Scientist: The target is the tissue inhibitor of metalloproteinase from Winogradskyella wandonensis: MNDVKTEFKNSDIVLVGKVISKQEIDSEKGKINKFQVKVYRFYKGLNEKKTVAVYSPKGASSCGVNFEIGKVYILYGFEDGVFERYKTGKFAKSETYWTSRCHRNRKYSKQEISLIKKIATN

The starting binder is a nanobody: QVQLQESGGGLVQAGGSLRLSCAKSGRGYLVLEFGWFRQAPGKEREFVAAINLYSGRTNYADSVKGRFTILRDKGMNTAYLQMNSLEPEDTAVYYCAAYAMNLRTGRREIFWGQGTQVTVSS

Predicted complex (target, then binder):
């Protein structure tokens, strides 16, 4: 698992948000999770939306994440529109992101936020 | 690894239609987005169309919008490019691309097909 500085650098978005719903979606590899997340704060990413979709693999052997509904998390994720960037050279105006258990996601903590704030202001 | 194989190219008269297919094979990755690109002789490879497999969002180059449609199968293993109202300027090698997440590590990678020739005659 990466340290916070490396994870922040490698992420397209870093945010604090509350998981408000969870939906299972079919995939070629079985089920994946689609979470709706109410965003309290973006620390990285150019998004003004209050709620975003966050997708993740399901299952322990597939970097699956299992966020609890009603809980606040620190999320490290990436955009789903990489080929749109080929067209424009810019990040998409995306409301959809991906994450996984192989990323540094965790329940809200002041300690982790303090580390993120140091990285985001520098 | 992900392997992509295009098919459906060929010779067609101006005003005609073709449907390209891109079949994904291989294990260990979850494909998040398919894209189509093309390269005409003496030109750089250019973006044609993309589809996000889970949000359903599509994007098109201005030169093909309204004429081309990117599609996918239910199993999310195959992308299609329906090309209508073809013009001689659409003549190119068409490449399929996939943006995929490694299910063991969470790392993302872009995979490319070998290309299929489309030739539009007057």
């Amino acid at each position: 698992m990466n340290d916070v500085k490396t994870e922040f650098k490698n992420s397209d978005i870093v945010l604090v948000g509350k998981v408000i719903s969870k939906q299972e979606i079919d995939s070629e590899k079985g089920k994946i999770n689609k979470f709706q997340v109410k965003v309290y704060r973006f620390y990285k990413g150019l998004n003004e939306k209050k709620t975003v979709a966050v997708y993740s693999p399901k299952g322990a052997s597939s970097c699956g994440v299992n966020f609890e509904i009603g809980k606040v998390y620190i999320l490290y994720g990436f955009e789903d529109g990489v080929f749109e960037r080929y067209k424009t050279g810019k990040f998409a105006k995306s409301e959809t992101y991906w994450t996984s258990r192989c990323h540094r996601n965790r329940k809200y903590s002041k300690q982790e936020i303090s580390l993120i704030k140091k990285i985001a202001t520098n | 690894q992900v392997q992509l194989q295009e098919s459906g190219g060929g010779l067609v008269q101006a005003g005609g239609s073709l449907r390209l297919s891109c079949a994904k094979s291989g294990r260990g990755y979850l494909v998040l987005e398919f894209g189509w690109f093309r390269q005409a002789p003496g030109k750089e490879r250019e973006f044609v169309a993309a589809i996000n497999l889970y949000s359903g969002r599509t994007n098109y180059a201005d030169s093909v919008k309204g004429r081309f449609t990117i599609l996918r199968d239910k199993g999310m293993n195959t992308a299609y490019l329906q090309m209508n109202s073809l013009e001689p300027e659409d003549t190119a090698v068409y490449y399929c691309a996939a943006y995929a997440m490694n299910l063991r590590t969470g790392r993302r990678e872009i995979f490319w097909g070998q290309g299929t020739q489309v030739t539009v005659s007057s």

Where does it sit?

Colleague: Its three CDR loops and part of its framework cover target residues F78 to Y86, along with W98 and P57. Numbering is sequential along each chain, with no antibody scheme. All structures and binding effects here are computed, not measured. Each mutant alters the baseline, the best binder so far.

Scientist: In CDR2, N52 hydrogen-bonds to target D80; E109 in CDR3 has no steady contact. Tell me if N52I+E109L compromises binding.

Colleague: No, predicted binding is intact. I52 packs against target D80 and G81, perhaps offsetting the lost hydrogen bonds.

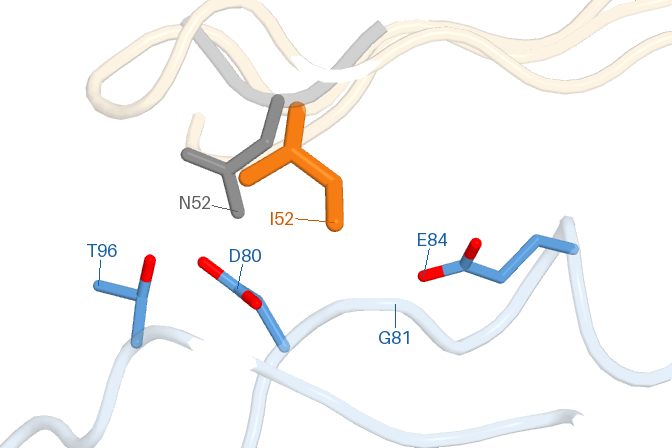
N52I near target D80 and G81, with the old side chain gray, the new one orange and target residues blue. Dashes in these pictures mark polar contacts in a single prediction; the text follows the consensus of the predictions, so the two can differ.

Scientist: CDR1's E33 hydrogen-bonds to the target's V82 and F83 backbone. Binder R27 lies near target K29, and N59 grazes target E84. True or false: R27Y+E33F+N59R would boost affinity.

Colleague: False; predicted affinity stays level. F33 packs on target D80, V82, F83 and W98, possibly replacing hydrogen bonds with burial. R59 gains a salt bridge to target E84 while binder R57 loses one.

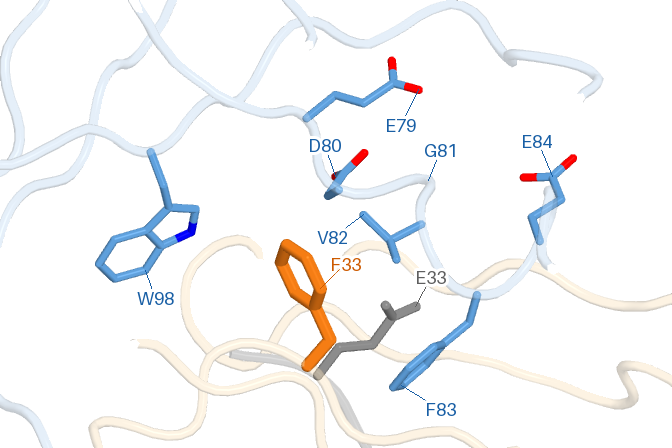
E33F beside target D80, V82, F83 and W98.

Scientist: I'm deciding whether to order N52V+L53S+E109Q. Of these, only N52 has a steady partner, target D80. Better or worse than the baseline?

Colleague: Neither; predicted binding is about the same. V52 still packs on target D80, so the asparagine's hydrogen bonds again seem dispensable.

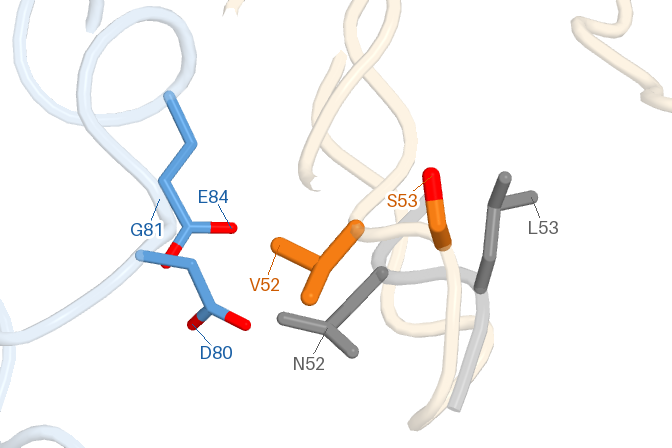
N52V+L53S near target D80.

Scientist: Would E33R+N52Y hurt, given that E33 holds the target backbone and N52 holds target D80?

Colleague: Yes, it's predicted to hurt badly. R33 forms a salt bridge with target E84, and Y52 hydrogen-bonds to it, but binder F47 loses target F83. Two large side chains may crowd this loop.

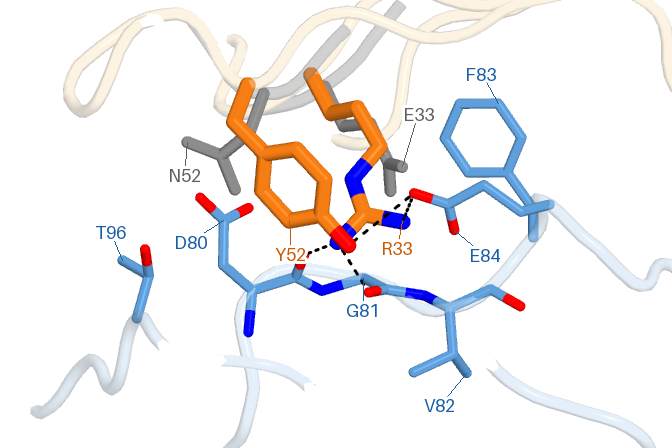
E33R+N52Y near target D80, G81 and E84.

Scientist: In CDR1, L32 packs on target F78 and W98, while F34 skims target F83. Give me a call on L32R+F34H: keep, cut, or indifferent?

Colleague: Cut; predicted binding worsens sharply. The binder shifts, and R32 pairs with target D80 but leaves F78. Charge probably suits this aromatic patch poorly, though H34 could also disturb the nanobody's core.

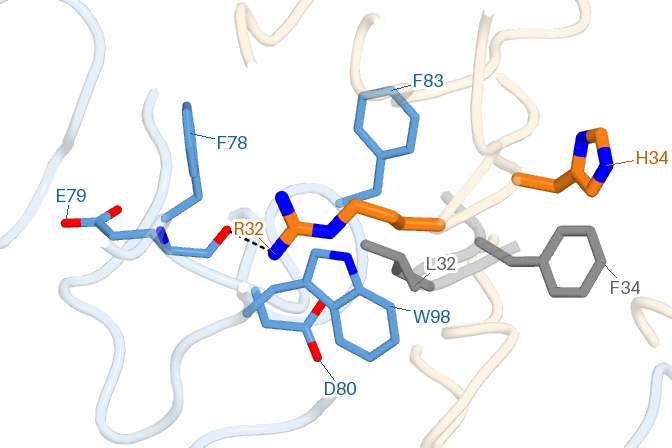
L32R+F34H near target F78, D80 and W98.

Scientist: Binder L30 rests on target K29 and W98, Y99 rests on V82 and F83, and S55 hardly touches the target. Tell me if L30V+S55R+Y99K compromises binding.

Colleague: Yes, severely in the prediction. V30 has no steady contact, and K99 gives up target V82 while pairing with D80. The lost hydrophobic packing likely outweighs the salt bridge.

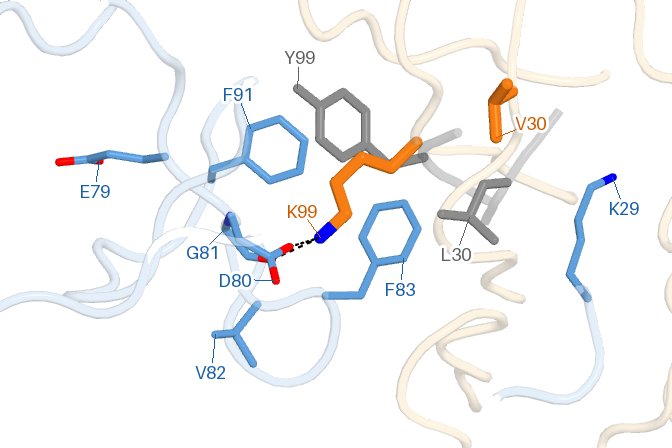
Y99K+L30V with target K29, D80, V82 and F83.

Scientist: CDR3's L103 packs on target K29, P57 and S62 and hydrogen-bonds backbone to backbone with C63. Binder L30 covers target K29 and W98. True or false: L30I+L103G would boost affinity.

Colleague: False; predicted affinity falls steeply. Both new residues only brush the target, and the C63 bond goes. Glycine removes the packing side chain and may loosen the loop.

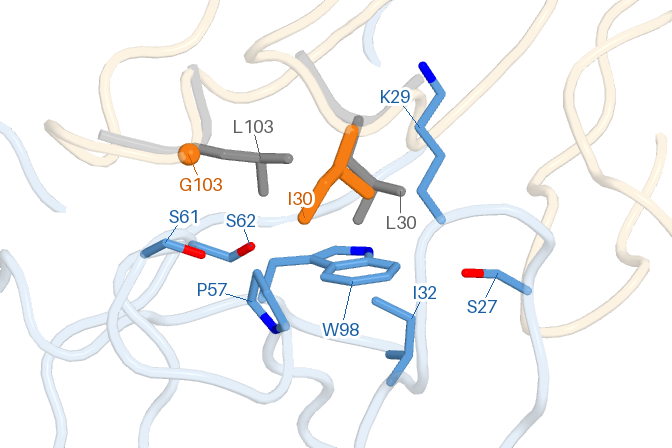
L103G+L30I near target K29, P57, S62 and W98.

Scientist: How does Y29L+E33L+A97R compare with the baseline? Binder Y29 grazes target E28 and K29, E33 holds the target backbone, and A97 sits against target F83.

Colleague: Much worse; predicted binding drops, and no reliable pose emerges. Arginine may not fit where alanine meets target F83, but that is a guess.

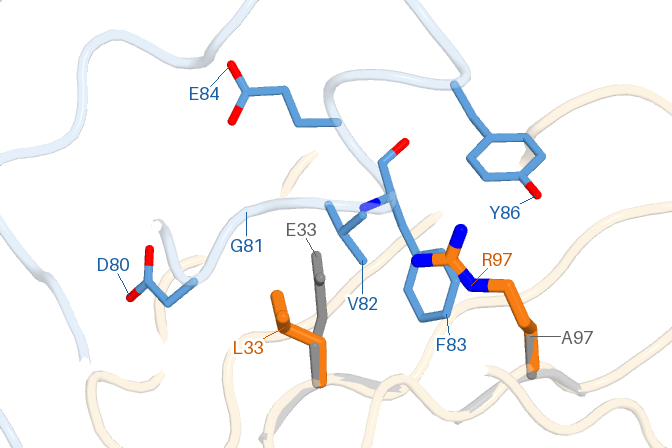
E33L+A97R laid onto the baseline pose, near target F83.

Scientist: Binder F34 skims target F83, and R108 in CDR3 leans on target F78. Would F34M+R108Y hurt?

Colleague: Yes, it's predicted to hurt greatly. The binder can't be placed with confidence, so contacts offer no explanation.

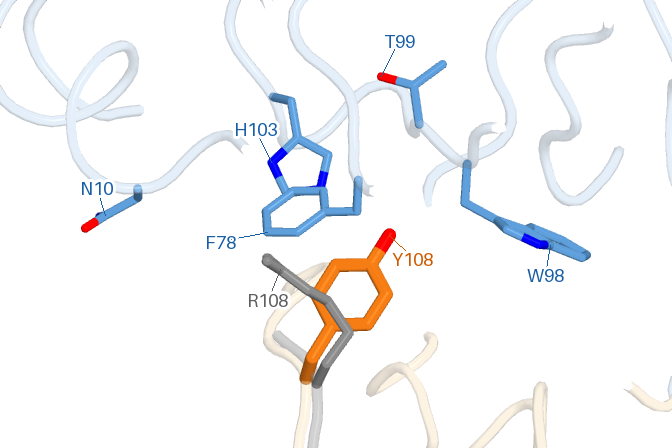
R108Y near target N10 and F78.

Scientist: Keep, cut, or indifferent on Y29R+E33D+N52I? Y29 is marginal to the interface, E33 holds the target's V82 and F83 backbone, and N52 holds target D80.

Colleague: Keep; predicted binding improves, making this the baseline. D33 hydrogen-bonds to the target's G81 and V82 backbone, despite the like charge of nearby D80. I52 packs on target D80 and G81, and R29 has no steady contact. The shorter aspartate may fit better, but no mutant isolates it.

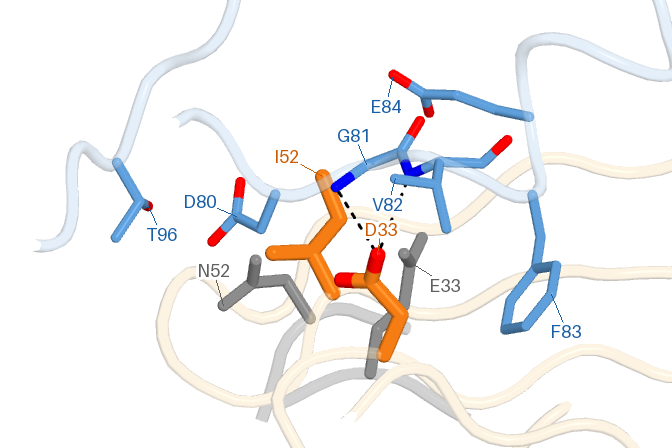
E33D+N52I beside target D80, G81 and V82.

Scientist: Binder L30 now packs on target I32 and W98, G35 grazes target F83, and L103 meets target P57, S62 and C63. Tell me if L30Y+G35Y+L103N compromises binding.

Colleague: Yes, predicted binding suffers heavily, with no dependable pose. Both leucines are gone, and tyrosine may overfill the glycine's space; any could be responsible.

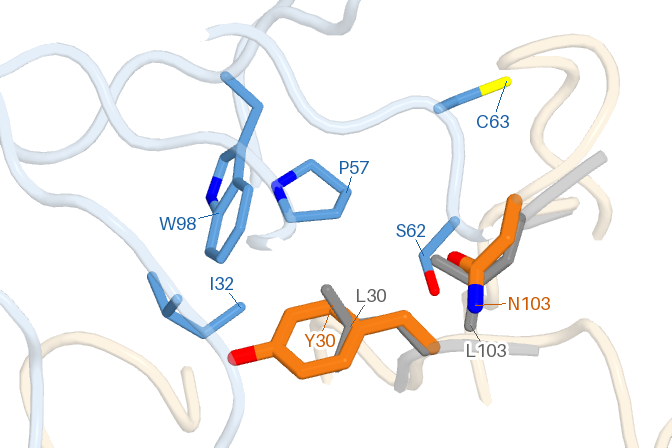
L103N+L30Y laid onto the baseline pose, near target P57 and W98.

Scientist: CDR2's Y54 packs on target I32 and W98; binder G28 has no steady partner. True or false: G28N+Y54V would boost affinity.

Colleague: False; modelled affinity stays level. V54 packs on target Y55 and W98, so a smaller hydrophobic group apparently suffices.

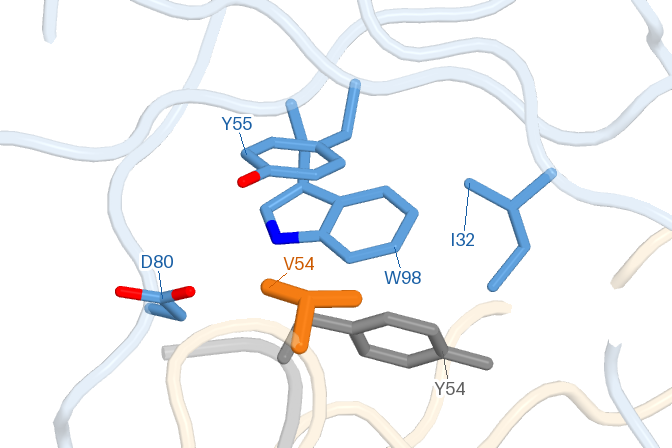
Y54V beside target I32, Y55 and W98.

Scientist: I'm considering D33N+A98V. D33 holds the target's G81 and V82 backbone, and A98 skims target F83. Better or worse?

Colleague: Neither; the prediction is about the same. N33 hydrogen-bonds to the target's V82 and F83 backbone, suggesting that the negative charge is optional.

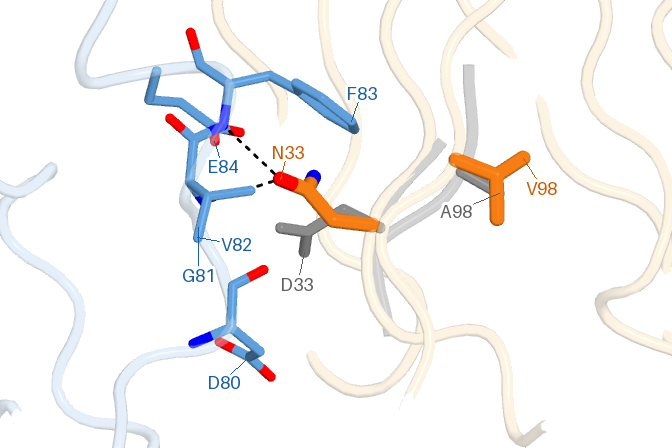
D33N+A98V near target V82 and F83.

Scientist: Binder L32 covers target F78 and W98, and I52 covers target D80 and G81. Would L32I+I52T hurt?

Colleague: No, it's predicted to help, and it becomes the baseline. Binder I32 keeps both rings and adds target D80, which T52 also touches. Binder S55 gains a hydrogen bond to D80, and R57 a salt bridge. The pair may let CDR2 settle around that acid.

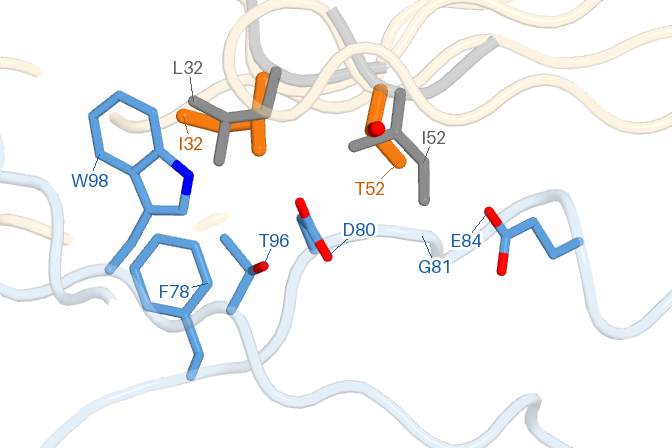
L32I+I52T with target F78, D80 and W98.

Scientist: T52 touches target D80, and M101 in CDR3 packs on target P57, F78 and W98. R108 now pairs with target D12, hydrogen-bonds to N10 and leans on F78. Your call on T52R+M101I+R108P?

Colleague: Cut; predicted binding worsens. R52 forms salt bridges with target D80 and E84, but I101 loses target P57, and P108 keeps only F78. Binder S55 also loses its hydrogen bond. Those losses plausibly outweigh the gains.

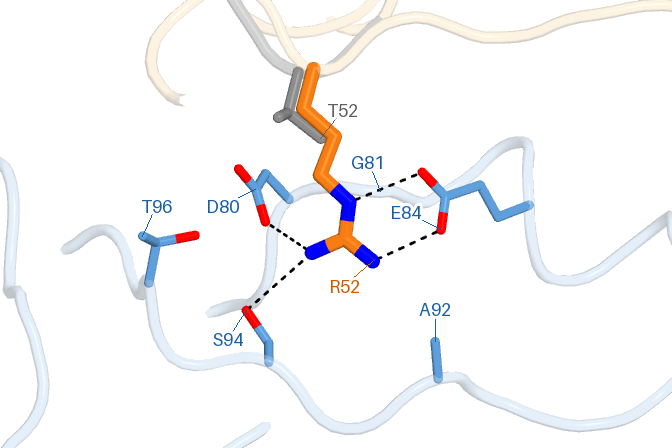
T52R near target D80 and E84.

Scientist: Binder N59 hydrogen-bonds to target E84 and packs on K87; R107 has no steady contact. Tell me if N59K+R107Y compromises binding.

Colleague: No, predicted binding holds. K59 packs on target E84 and F91, perhaps balancing the lost hydrogen bond, and Y107 only grazes the target.

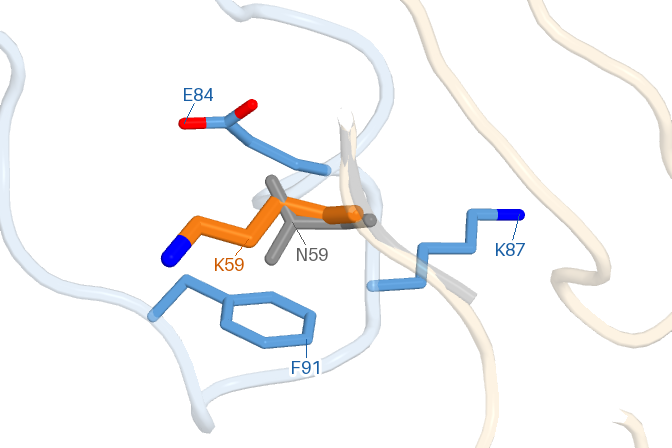
N59K near target E84, K87 and F91.

Scientist: Binder L30 and I32 share target W98, with binder I32 also on target F78 and D80. CDR3's G106 hovers near target C102 and H103. True or false: L30S+I32L+G106L would boost affinity.

Colleague: False; predicted affinity drops sharply. The pose shifts as L106 packs on target C102 and H103. S30 swaps its packing for a hydrogen bond to target K29, and L32 retains only W98. Leucine served at 32 earlier, so I suspect the other two mutations.

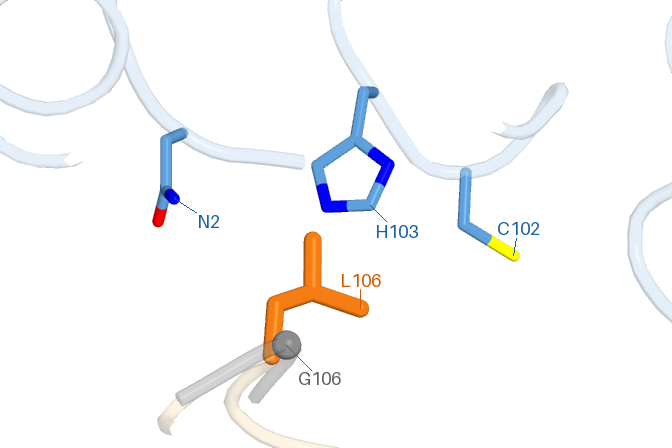
G106L near target C102 and H103, with the old binder laid onto the new pose.

Scientist: T52 packs on target D80, while S55 hydrogen-bonds to it and touches target T96. Does T52N+S55A bind better or worse than the baseline?

Colleague: Better; predicted binding improves, so both carry forward. The restored N52 packs on target D80 and hydrogen-bonds to E84, while A55 keeps only T96. Binder F47 and A50 also reach target E84, which may more than repay the lost serine bond.

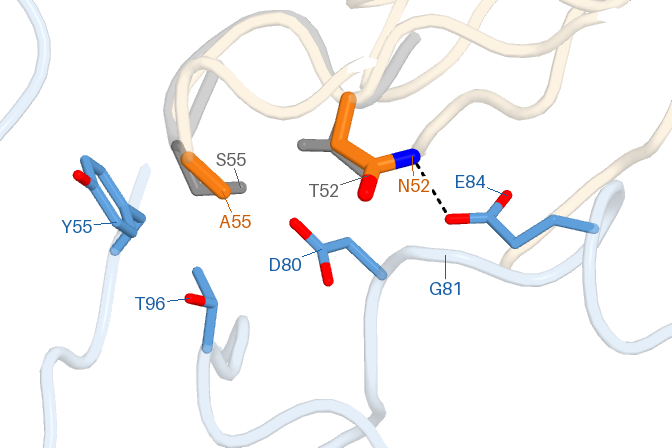
T52N+S55A near target D80, E84 and T96.

Scientist: Which design is best overall?

Colleague: That one. It differs from the start by Y29R+L32I+E33D+S55A and is predicted to bind far better, in a confident pose: QVQLQESGGGLVQAGGSLRLSCAKSGRGRLVIDFGWFRQAPGKEREFVAAINLYAGRTNYADSVKGRFTILRDKGMNTAYLQMNSLEPEDTAVYYCAAYAMNLRTGRREIFWGQGTQVTVSS

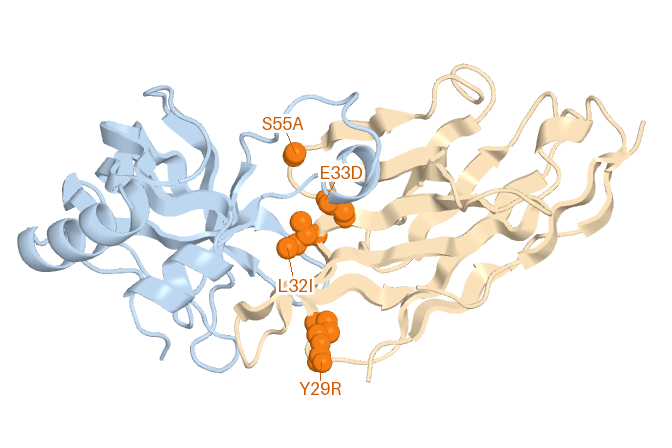
The final complex, with the target pale blue, the binder pale orange and side chains that differ from the start as orange spheres.

Scientist: What does this target want from a binder?

Colleague: The predictions favor hydrophobic cover for target F78 and W98 from binder L30, I32 and M101, with tyrosine or valine at 54. Target F83 is enclosed by binder F37, F47, A97, Y99 and I110. Binder L103 holds target P57 and C63, and R108 pairs with target D12.

Along the target's D80 to E84 loop, they favor aspartate or asparagine at binder 33 to hydrogen-bond with the backbone, though phenylalanine was tolerated in one combination. Position 52 accepts modest side chains, with asparagine beside A55 in the best design.

They disfavor trading packing for salt bridges, replacing L30, F34 or L103, and adding bulk at 35, 52, 97 or 106. Those mutations all came in combinations, so the blame on any single one is an inference.